Engineer: The target is a PIN domain-containing protein from Cyanophyceae, possibly just one domain of it: MKAIFADTFYWIALINSRDTWHLRAIEVSQELSNSPLIISDGIIDELFAYSSKRGDLMRLKVSELYKIFLKDPNIQIIFYTPEIRQKGIDLYEQRPDKGYSLVDCISMVIMKEIGISEVLTNDKHFAQEGFTILFPE

The starting binder is a nanobody: QVQLVESGGALVQPGGSLRLSCAASGFTDFILFERWYRQAPGKEREWVAGMLITGVFKSYEDSVKGRFTISRDDARNTVYLQMNSLKPEDTAVYYCNVIDDEIYWGQGTQVTVSS

A model of the two together, with the target as the first chain:
């Protein structure tokens, strides 16, 4: 099974029932067929930031999701190193006319380095860099 | 109204097996998080196992990994905890828990592992 990068968009769509992508994210999840999922420190930090002011229930959901990230054998967390962060910053600087966040840039660096091409996101920035987005429309 | 009712708790010998059930009522087809917790006498309630999106993702506390299995029967809307190779340290009241639009707890079922 080829690994898939799971962007912050995907996890938010799953845990927020009011997200317009909620039902689609559930369907996609059921079709993953034990494909390994890759996430990073940055994705985890974005999830906790997202939930921090959205009430006790959303905060609990992100905490429970993190427990799954730590324990599910099909999910691998890639921790930032100074080298990976610098490569992300280099990409950020090389695309001055794009609206890429640093987290997106580091995600793209991780994907290139470990050889994965598919990402659970609707963010066209990944498609612009040659990746296959799994929520195209 | 949503309700969770656990069953299957019993007295068993060390090395034995039990299957706990948590019957859910009042839910729709989709339940986001389904979990088992346990509480031993004099201790705080602790997480045992969980699953997301009816089993797409599963997780286990280290001390039960390889011995316990969380699962569900969609037709019966029931969550299970299969417990194998039971130890005296597994003695506790076991609670099922659901996180969806609210947090729901069952009443608990007693598991006692003793010779």

Where does it sit?

Analyst: On a mostly helical face, where the target's W11, L14, I15, I26, L57, L60 and I68 offer hydrophobic surface among the charged K61, E64, K67, K71 and D72. All three CDR loops take part. Numbering is sequential along each chain, with no antibody scheme. Every structure and outcome here is computed, not measured.

Engineer: The first round mutates the binder with R35K/V56K/S59N/D100L. R35 forms a salt bridge with target E64, V56 lies against S29 and Q30, S59 meets I68 and K71, and D100's backbone hydrogen-bonds to K61. Would this hurt how the binder sticks?

Analyst: Yes, it's predicted to hurt badly. K35, N59 and L100 keep those interactions, while K56 trades its packing for hydrogen bonds to the backbone of target L32 and S33. Binder W47 also loses target K67. The trade at 56 may be costly, but it isn't isolated.

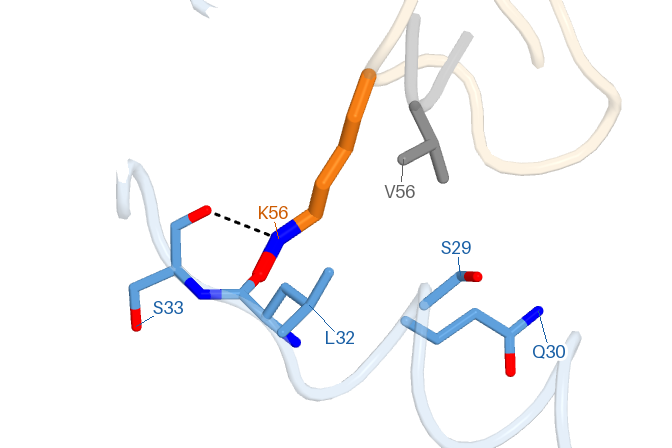
V56K beside target S29, Q30, L32 and S33, with the old side chain gray, the new one orange and target residues blue. In every panel, a dashed line is a polar contact in that particular model; only those that persist from model to model count as bonds in the text.

Engineer: Back on the starting design, take F33Y/I53K/I99T/E102Y. F33 nestles among target I15, K61, E64 and I68, I53 touches L14, I99 covers L60, K61 and E64, and E102 grazes L57. Your best estimate: does this strengthen, weaken or preserve binding?

Analyst: Weakens it greatly, by this estimate. No reliable pose emerges. Adding polar groups at several hydrophobic contacts at once is a plausible cause.

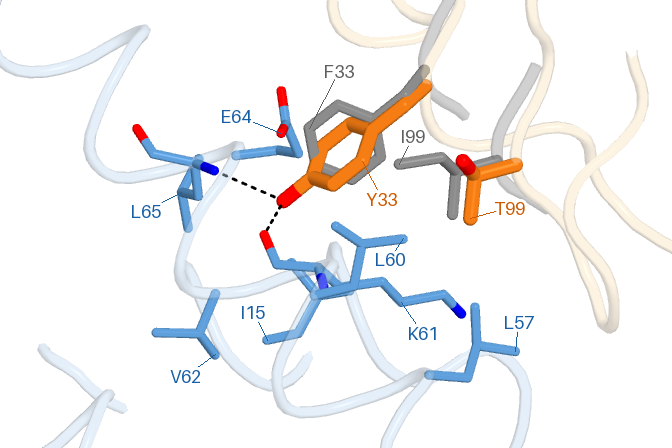
F33Y and I99T with target I15, L60, K61 and E64.

Engineer: Binder F30 rests on target I26, and K58's backbone hydrogen-bonds to D72. How does F30L/K58Y alter recognition?

Analyst: Predicted recognition is essentially unchanged, so the incumbent, the best design so far, stays. Both contacts survive, probably because leucine is still hydrophobic and the backbone bond needs no particular side chain.

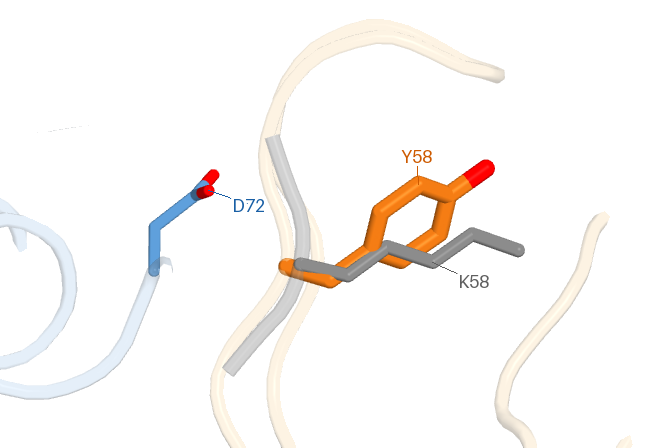
K58Y beside target D72.

Engineer: I99, in CDR3, lies across target L60, K61 and E64. Is the I99E variant predicted to bind more strongly?

Analyst: No, it appears to bind far more weakly in the model. E99 touches target L57 and K61 but leaves L60 and E64. A carboxylate likely suits neither the leucines nor the nearby acidic E64, even with a lysine at hand.

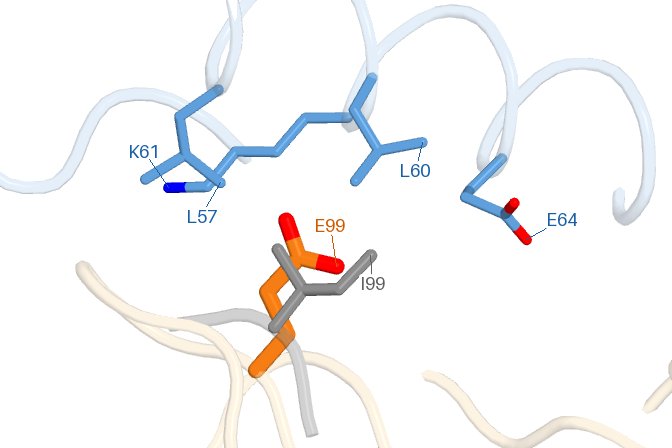
I99E among target L57, L60, K61 and E64.

Engineer: L52, in CDR2, contacts target I68. Predict the consequence of L52M for target engagement.

Analyst: Probably stronger engagement, and this becomes the incumbent. M52 keeps target I68 and also reaches L14 and L65. Its longer, flexible chain seems to fill a hydrophobic recess that leucine leaves partly empty.

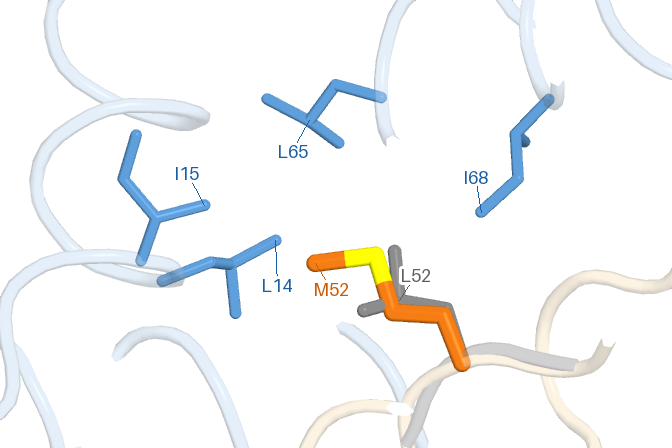
L52M with target L14, I15, L65 and I68.

Engineer: Binder L32 touches target I15 and K61, T54 skims Q30, V56 meets S29 and Q30, and D100 has its backbone bond to K61. True or false: L32R/T54S/V56I/D100S would boost affinity.

Analyst: False; predicted affinity falls sharply. I56 keeps valine's partners, but R32 and S54 make no lasting contact and S100 loses the hydrogen bond. Arginine near target K61 may be unwelcome, though the mutations can't be separated.

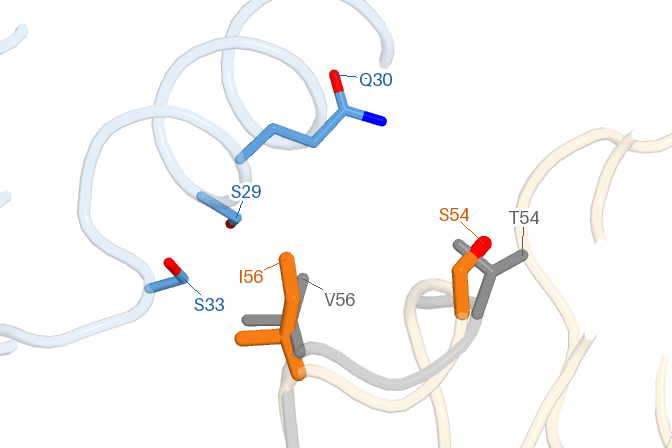
V56I and T54S near target S29, Q30 and S33.

Engineer: K58, in CDR2, holds target D72 through its backbone. Would K58T hurt?

Analyst: No, likely no real effect, and the incumbent stands. T58 makes the same bond, which suggests that lysine's charge adds little.

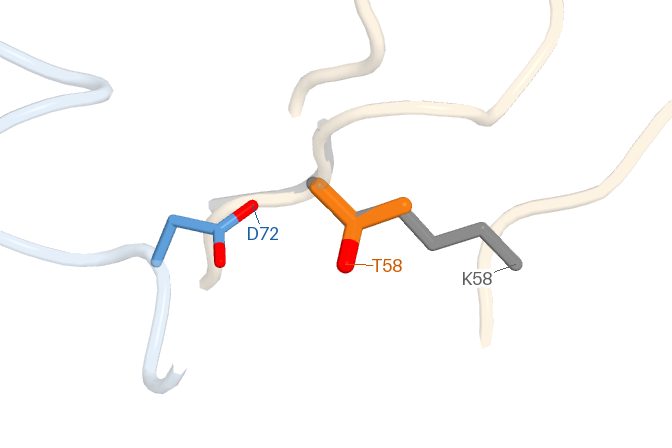
K58T next to target D72.

Engineer: F30, in CDR1, sits against target I26. By your estimate, does F30L alone strengthen, weaken or preserve binding?

Analyst: Preserves it, by this estimate, and F30 stays. Leucine also reaches target I26, so this contact apparently needs no aromatic ring.

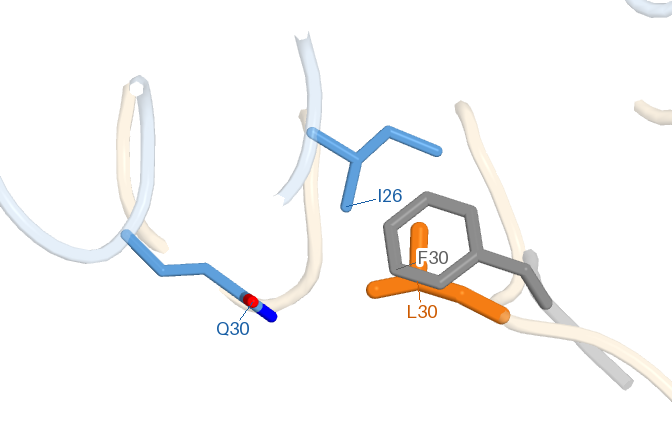
F30L with target I26 and Q30.

Engineer: Binder L32 lies on target I15 and K61, K58 bonds to D72, I99 spans L60, K61 and E64, and I103 touches L57 and L60. How does L32I/K58T/I99L/I103D alter recognition?

Analyst: Predicted recognition improves, and all four mutations join the incumbent. I32 moves to target H22 and I26, L99 lies along L57, L60 and K61, T58 keeps its bond, and D103 only brushes the leucines. Binder F33 gains target I15, though it and M52 lose I68. K58T is neutral alone, so the gain probably comes from the others, perhaps through better-fitting aliphatic shapes.

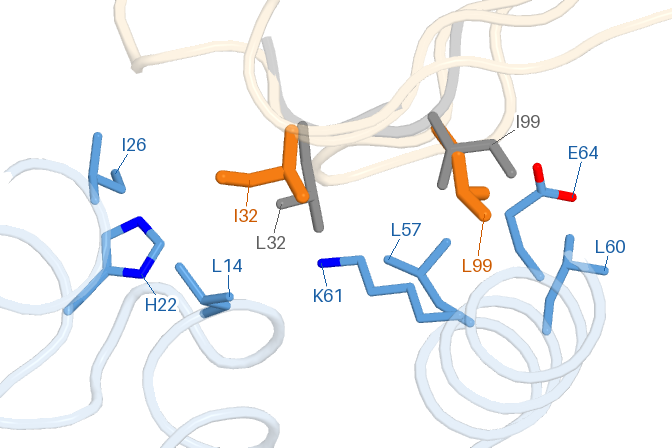
I99L and L32I with target H22, I26, L57, L60 and K61.

Engineer: F33 now meets target I15, K61 and E64, I53 meets L14 and S29, T58 bonds to D72, and L99 covers L57, L60 and K61. Is F33R/I53V/T58A/L99I predicted to bind more strongly?

Analyst: No, it appears far weaker, with no dependable predicted pose. Arginine between target I15 and the positive K61 is my main suspect, but it isn't tried alone.

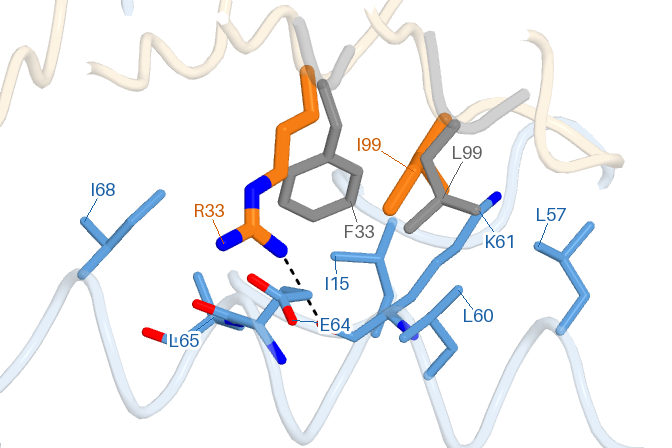
F33R and L99I near target I15, L57, L60, K61 and E64.

Engineer: R35 pairs with target E64 but also sits near the like-charged K67, and T54 just grazes Q30. Predict the consequence of R35L/T54A for engagement.

Analyst: Probably stronger engagement, so both mutations are carried forward. L35 rests against target E64 without a salt bridge, and framework Y37 now hydrogen-bonds to that glutamate. Binder M52 regains target I68, L99 reaches E64, and A54 has no stable contact. Relieving repulsion from K67 while giving E64 another partner could explain it, though T54A may contribute.

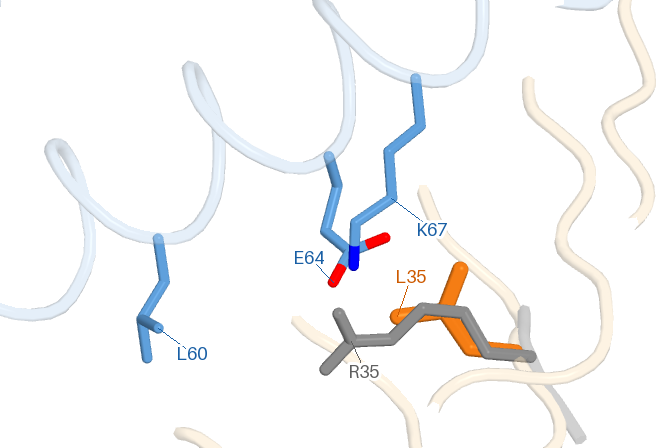
R35L with target L60, E64 and K67.

Engineer: M52 sits among target L14, L65 and I68. True or false: M52W would boost affinity.

Analyst: False; predicted affinity drops steeply. W52 touches target E64 and I68 but misses L14 and L65, and binder F33 loses L65 too. The rigid indole is probably too bulky for the recess methionine enters.

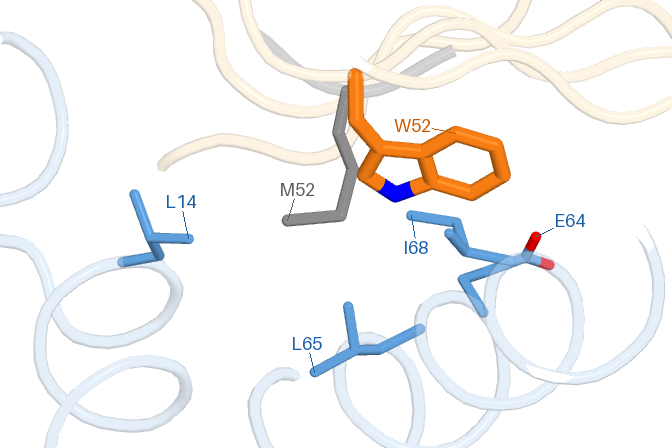
M52W beside target L14, E64, L65 and I68.

Engineer: V56, in CDR2, leans on target S29 and Q30. Would V56N hurt?

Analyst: Yes, it's predicted to hurt a great deal. N56 leaves both and only skims target D72. Some contacts appear elsewhere, but binder I53 loses target S29 and Y37 loses its bond to E64. Valine's nonpolar bulk may help seat the loop, even against polar residues.

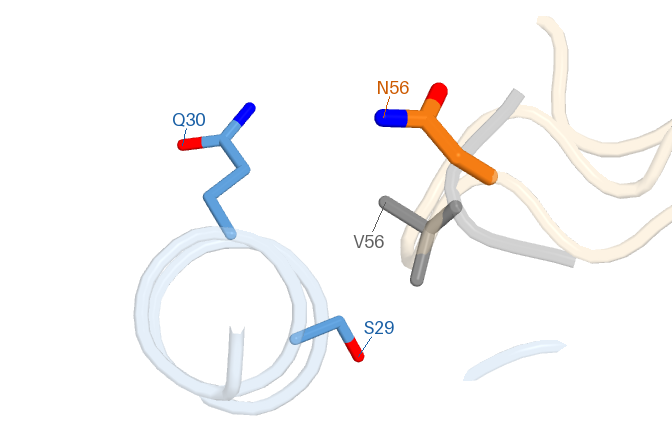
V56N near target S29 and Q30.

Engineer: F57 is surrounded by target W11, L37, I68, D72 and I75. What's your estimate for F57N: stronger, weaker or preserved binding?

Analyst: Much weaker, by this estimate, and the model finds no trustworthy pose. A small amide presumably cannot fill that largely hydrophobic pocket.

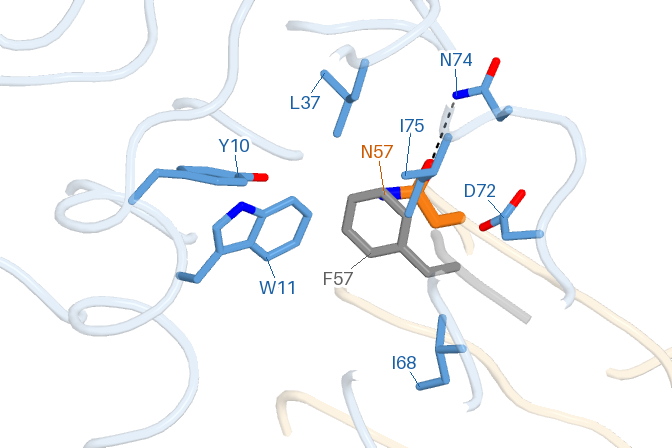
F57N with target W11, L37, I68, D72 and I75.

Engineer: F30 touches target I26, F33 meets I15, K61, E64 and L65, T58 bonds to D72, and E102 brushes L57. How does F30L/F33L/T58V/E102D alter recognition?

Analyst: Predicted recognition worsens. L30, V58 and D102 behave like their predecessors, but L33 keeps only target K61, and binder I53 loses S29. That points to the smaller side chain at 33, without isolating it.

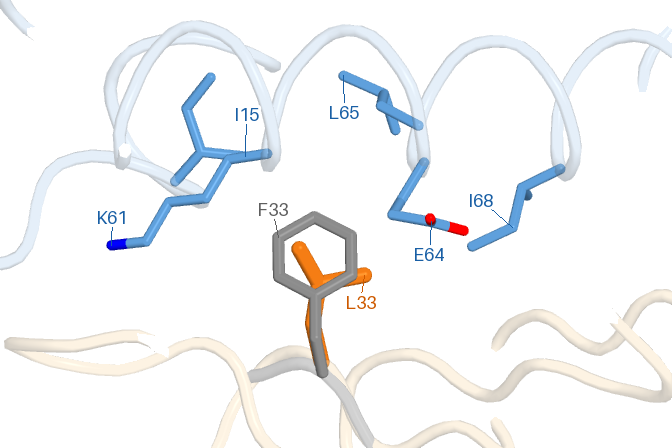
F33L among target I15, K61, E64, L65 and I68.

Engineer: In CDR3, D100's backbone bonds to target K61 and D103 now rests on L60. Is D100E/D103T predicted to bind more strongly?

Analyst: No, it appears comparable, and the incumbent holds. E100 keeps the backbone bond, while T103 lightly touches target L57 and L60. Neither swap seems to disturb anything important.

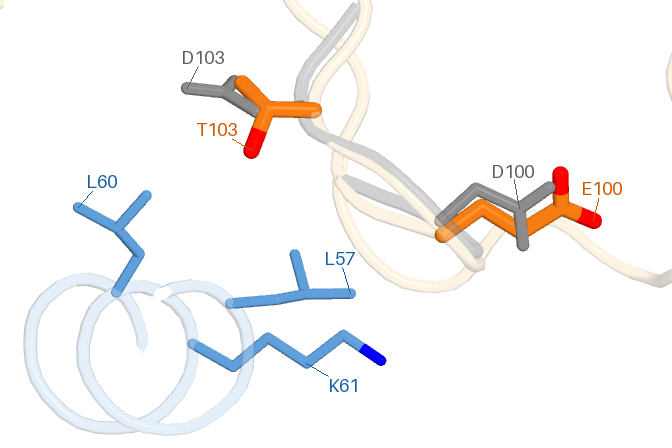
D100E and D103T near target L57, L60 and K61.

Engineer: Return to F57, in its pocket of target W11, L37, I68, D72 and I75. Predict the consequence of F57S for engagement.

Analyst: Probably much weaker engagement. S57 hydrogen-bonds to target D72, but the pocket contacts vanish and the binder shifts, with M52 losing target L14 and F33 losing E64. As with asparagine, a small polar group seems a poor substitute for a buried ring.

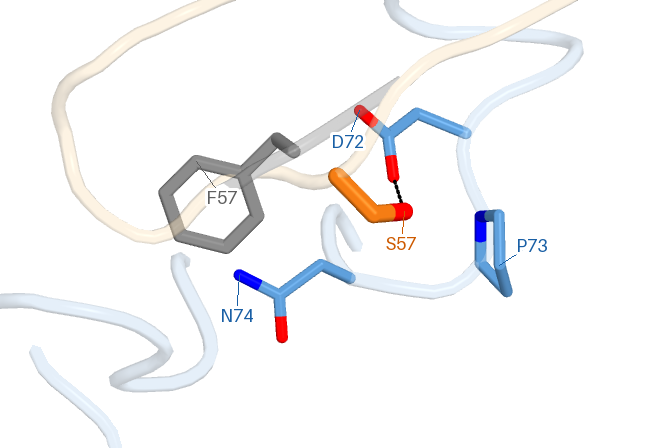
F57S near target D72, P73 and N74, with the old binder laid onto the new pose.

Engineer: F33 contacts target I15, K61, E64 and L65, L35 meets E64, V56 meets S29 and Q30, and L99 spans L57, L60, K61 and E64. True or false: F33W/L35K/V56L/L99R would boost affinity.

Analyst: False; predicted affinity goes far down, and no credible pose remains. Extra bulk at 33 and positive charges near target K61 and K67 could each contribute.

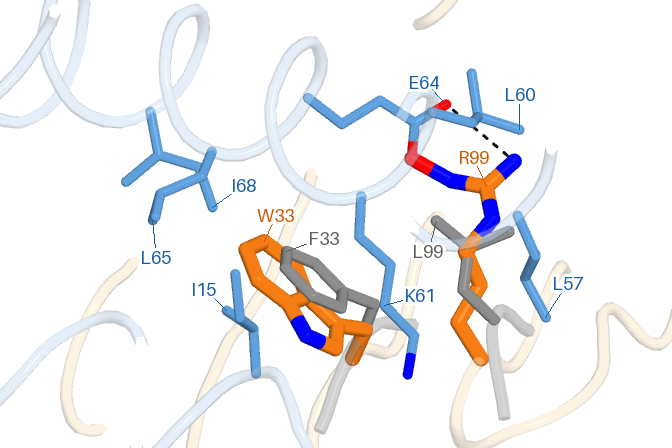
F33W and L99R with target I15, L57, L60, K61, E64 and L65.

Engineer: Which design is best overall?

Analyst: The one carrying L32I/R35L/L52M/T54A/K58T/I99L/I103D. It is predicted to bind far better than the start, with a confidently modelled interface: QVQLVESGGALVQPGGSLRLSCAASGFTDFIIFELWYRQAPGKEREWVAGMMIAGVFTSYEDSVKGRFTISRDDARNTVYLQMNSLKPEDTAVYYCNVLDDEDYWGQGTQVTVSS

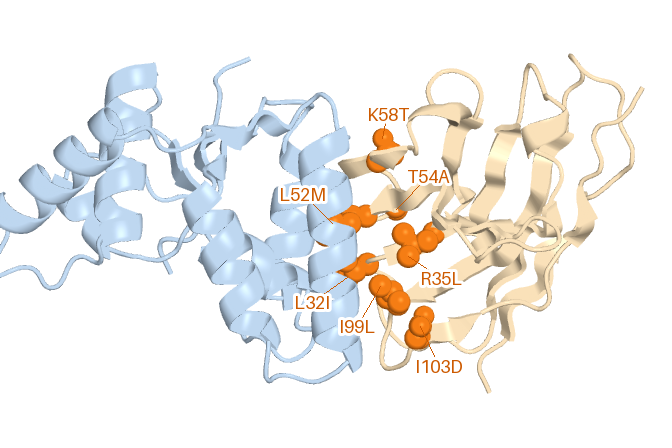
The final complex, with the target pale blue, the binder pale orange and side chains that differ from the start as orange spheres.

Engineer: So what does this target want from a binder?

Analyst: The predictions favor well-fitted hydrophobic side chains. Single mutations give the clearest evidence: phenylalanine at binder 57 for the pocket of target W11, L37, I68 and I75, flexible methionine at 52 for L14, L65 and I68, valine at 56 against S29 and Q30, and an aliphatic residue at 99 along L57, L60 and K61.

Combined mutations, less conclusively, favor phenylalanine at 33, isoleucine at 32, and leucine at 35 with Y37 bonding to target E64. Position 58 binds through its backbone and tolerates different side chains, 30 accepts phenylalanine or leucine, and 100 accepts either acid.

The predictions argue against small polar residues at 57, asparagine at 56, tryptophan at 52 and glutamate at 99. More tentatively, avoid new positive charge near target K61 and K67, and avoid giving up close packing for a hydrogen bond.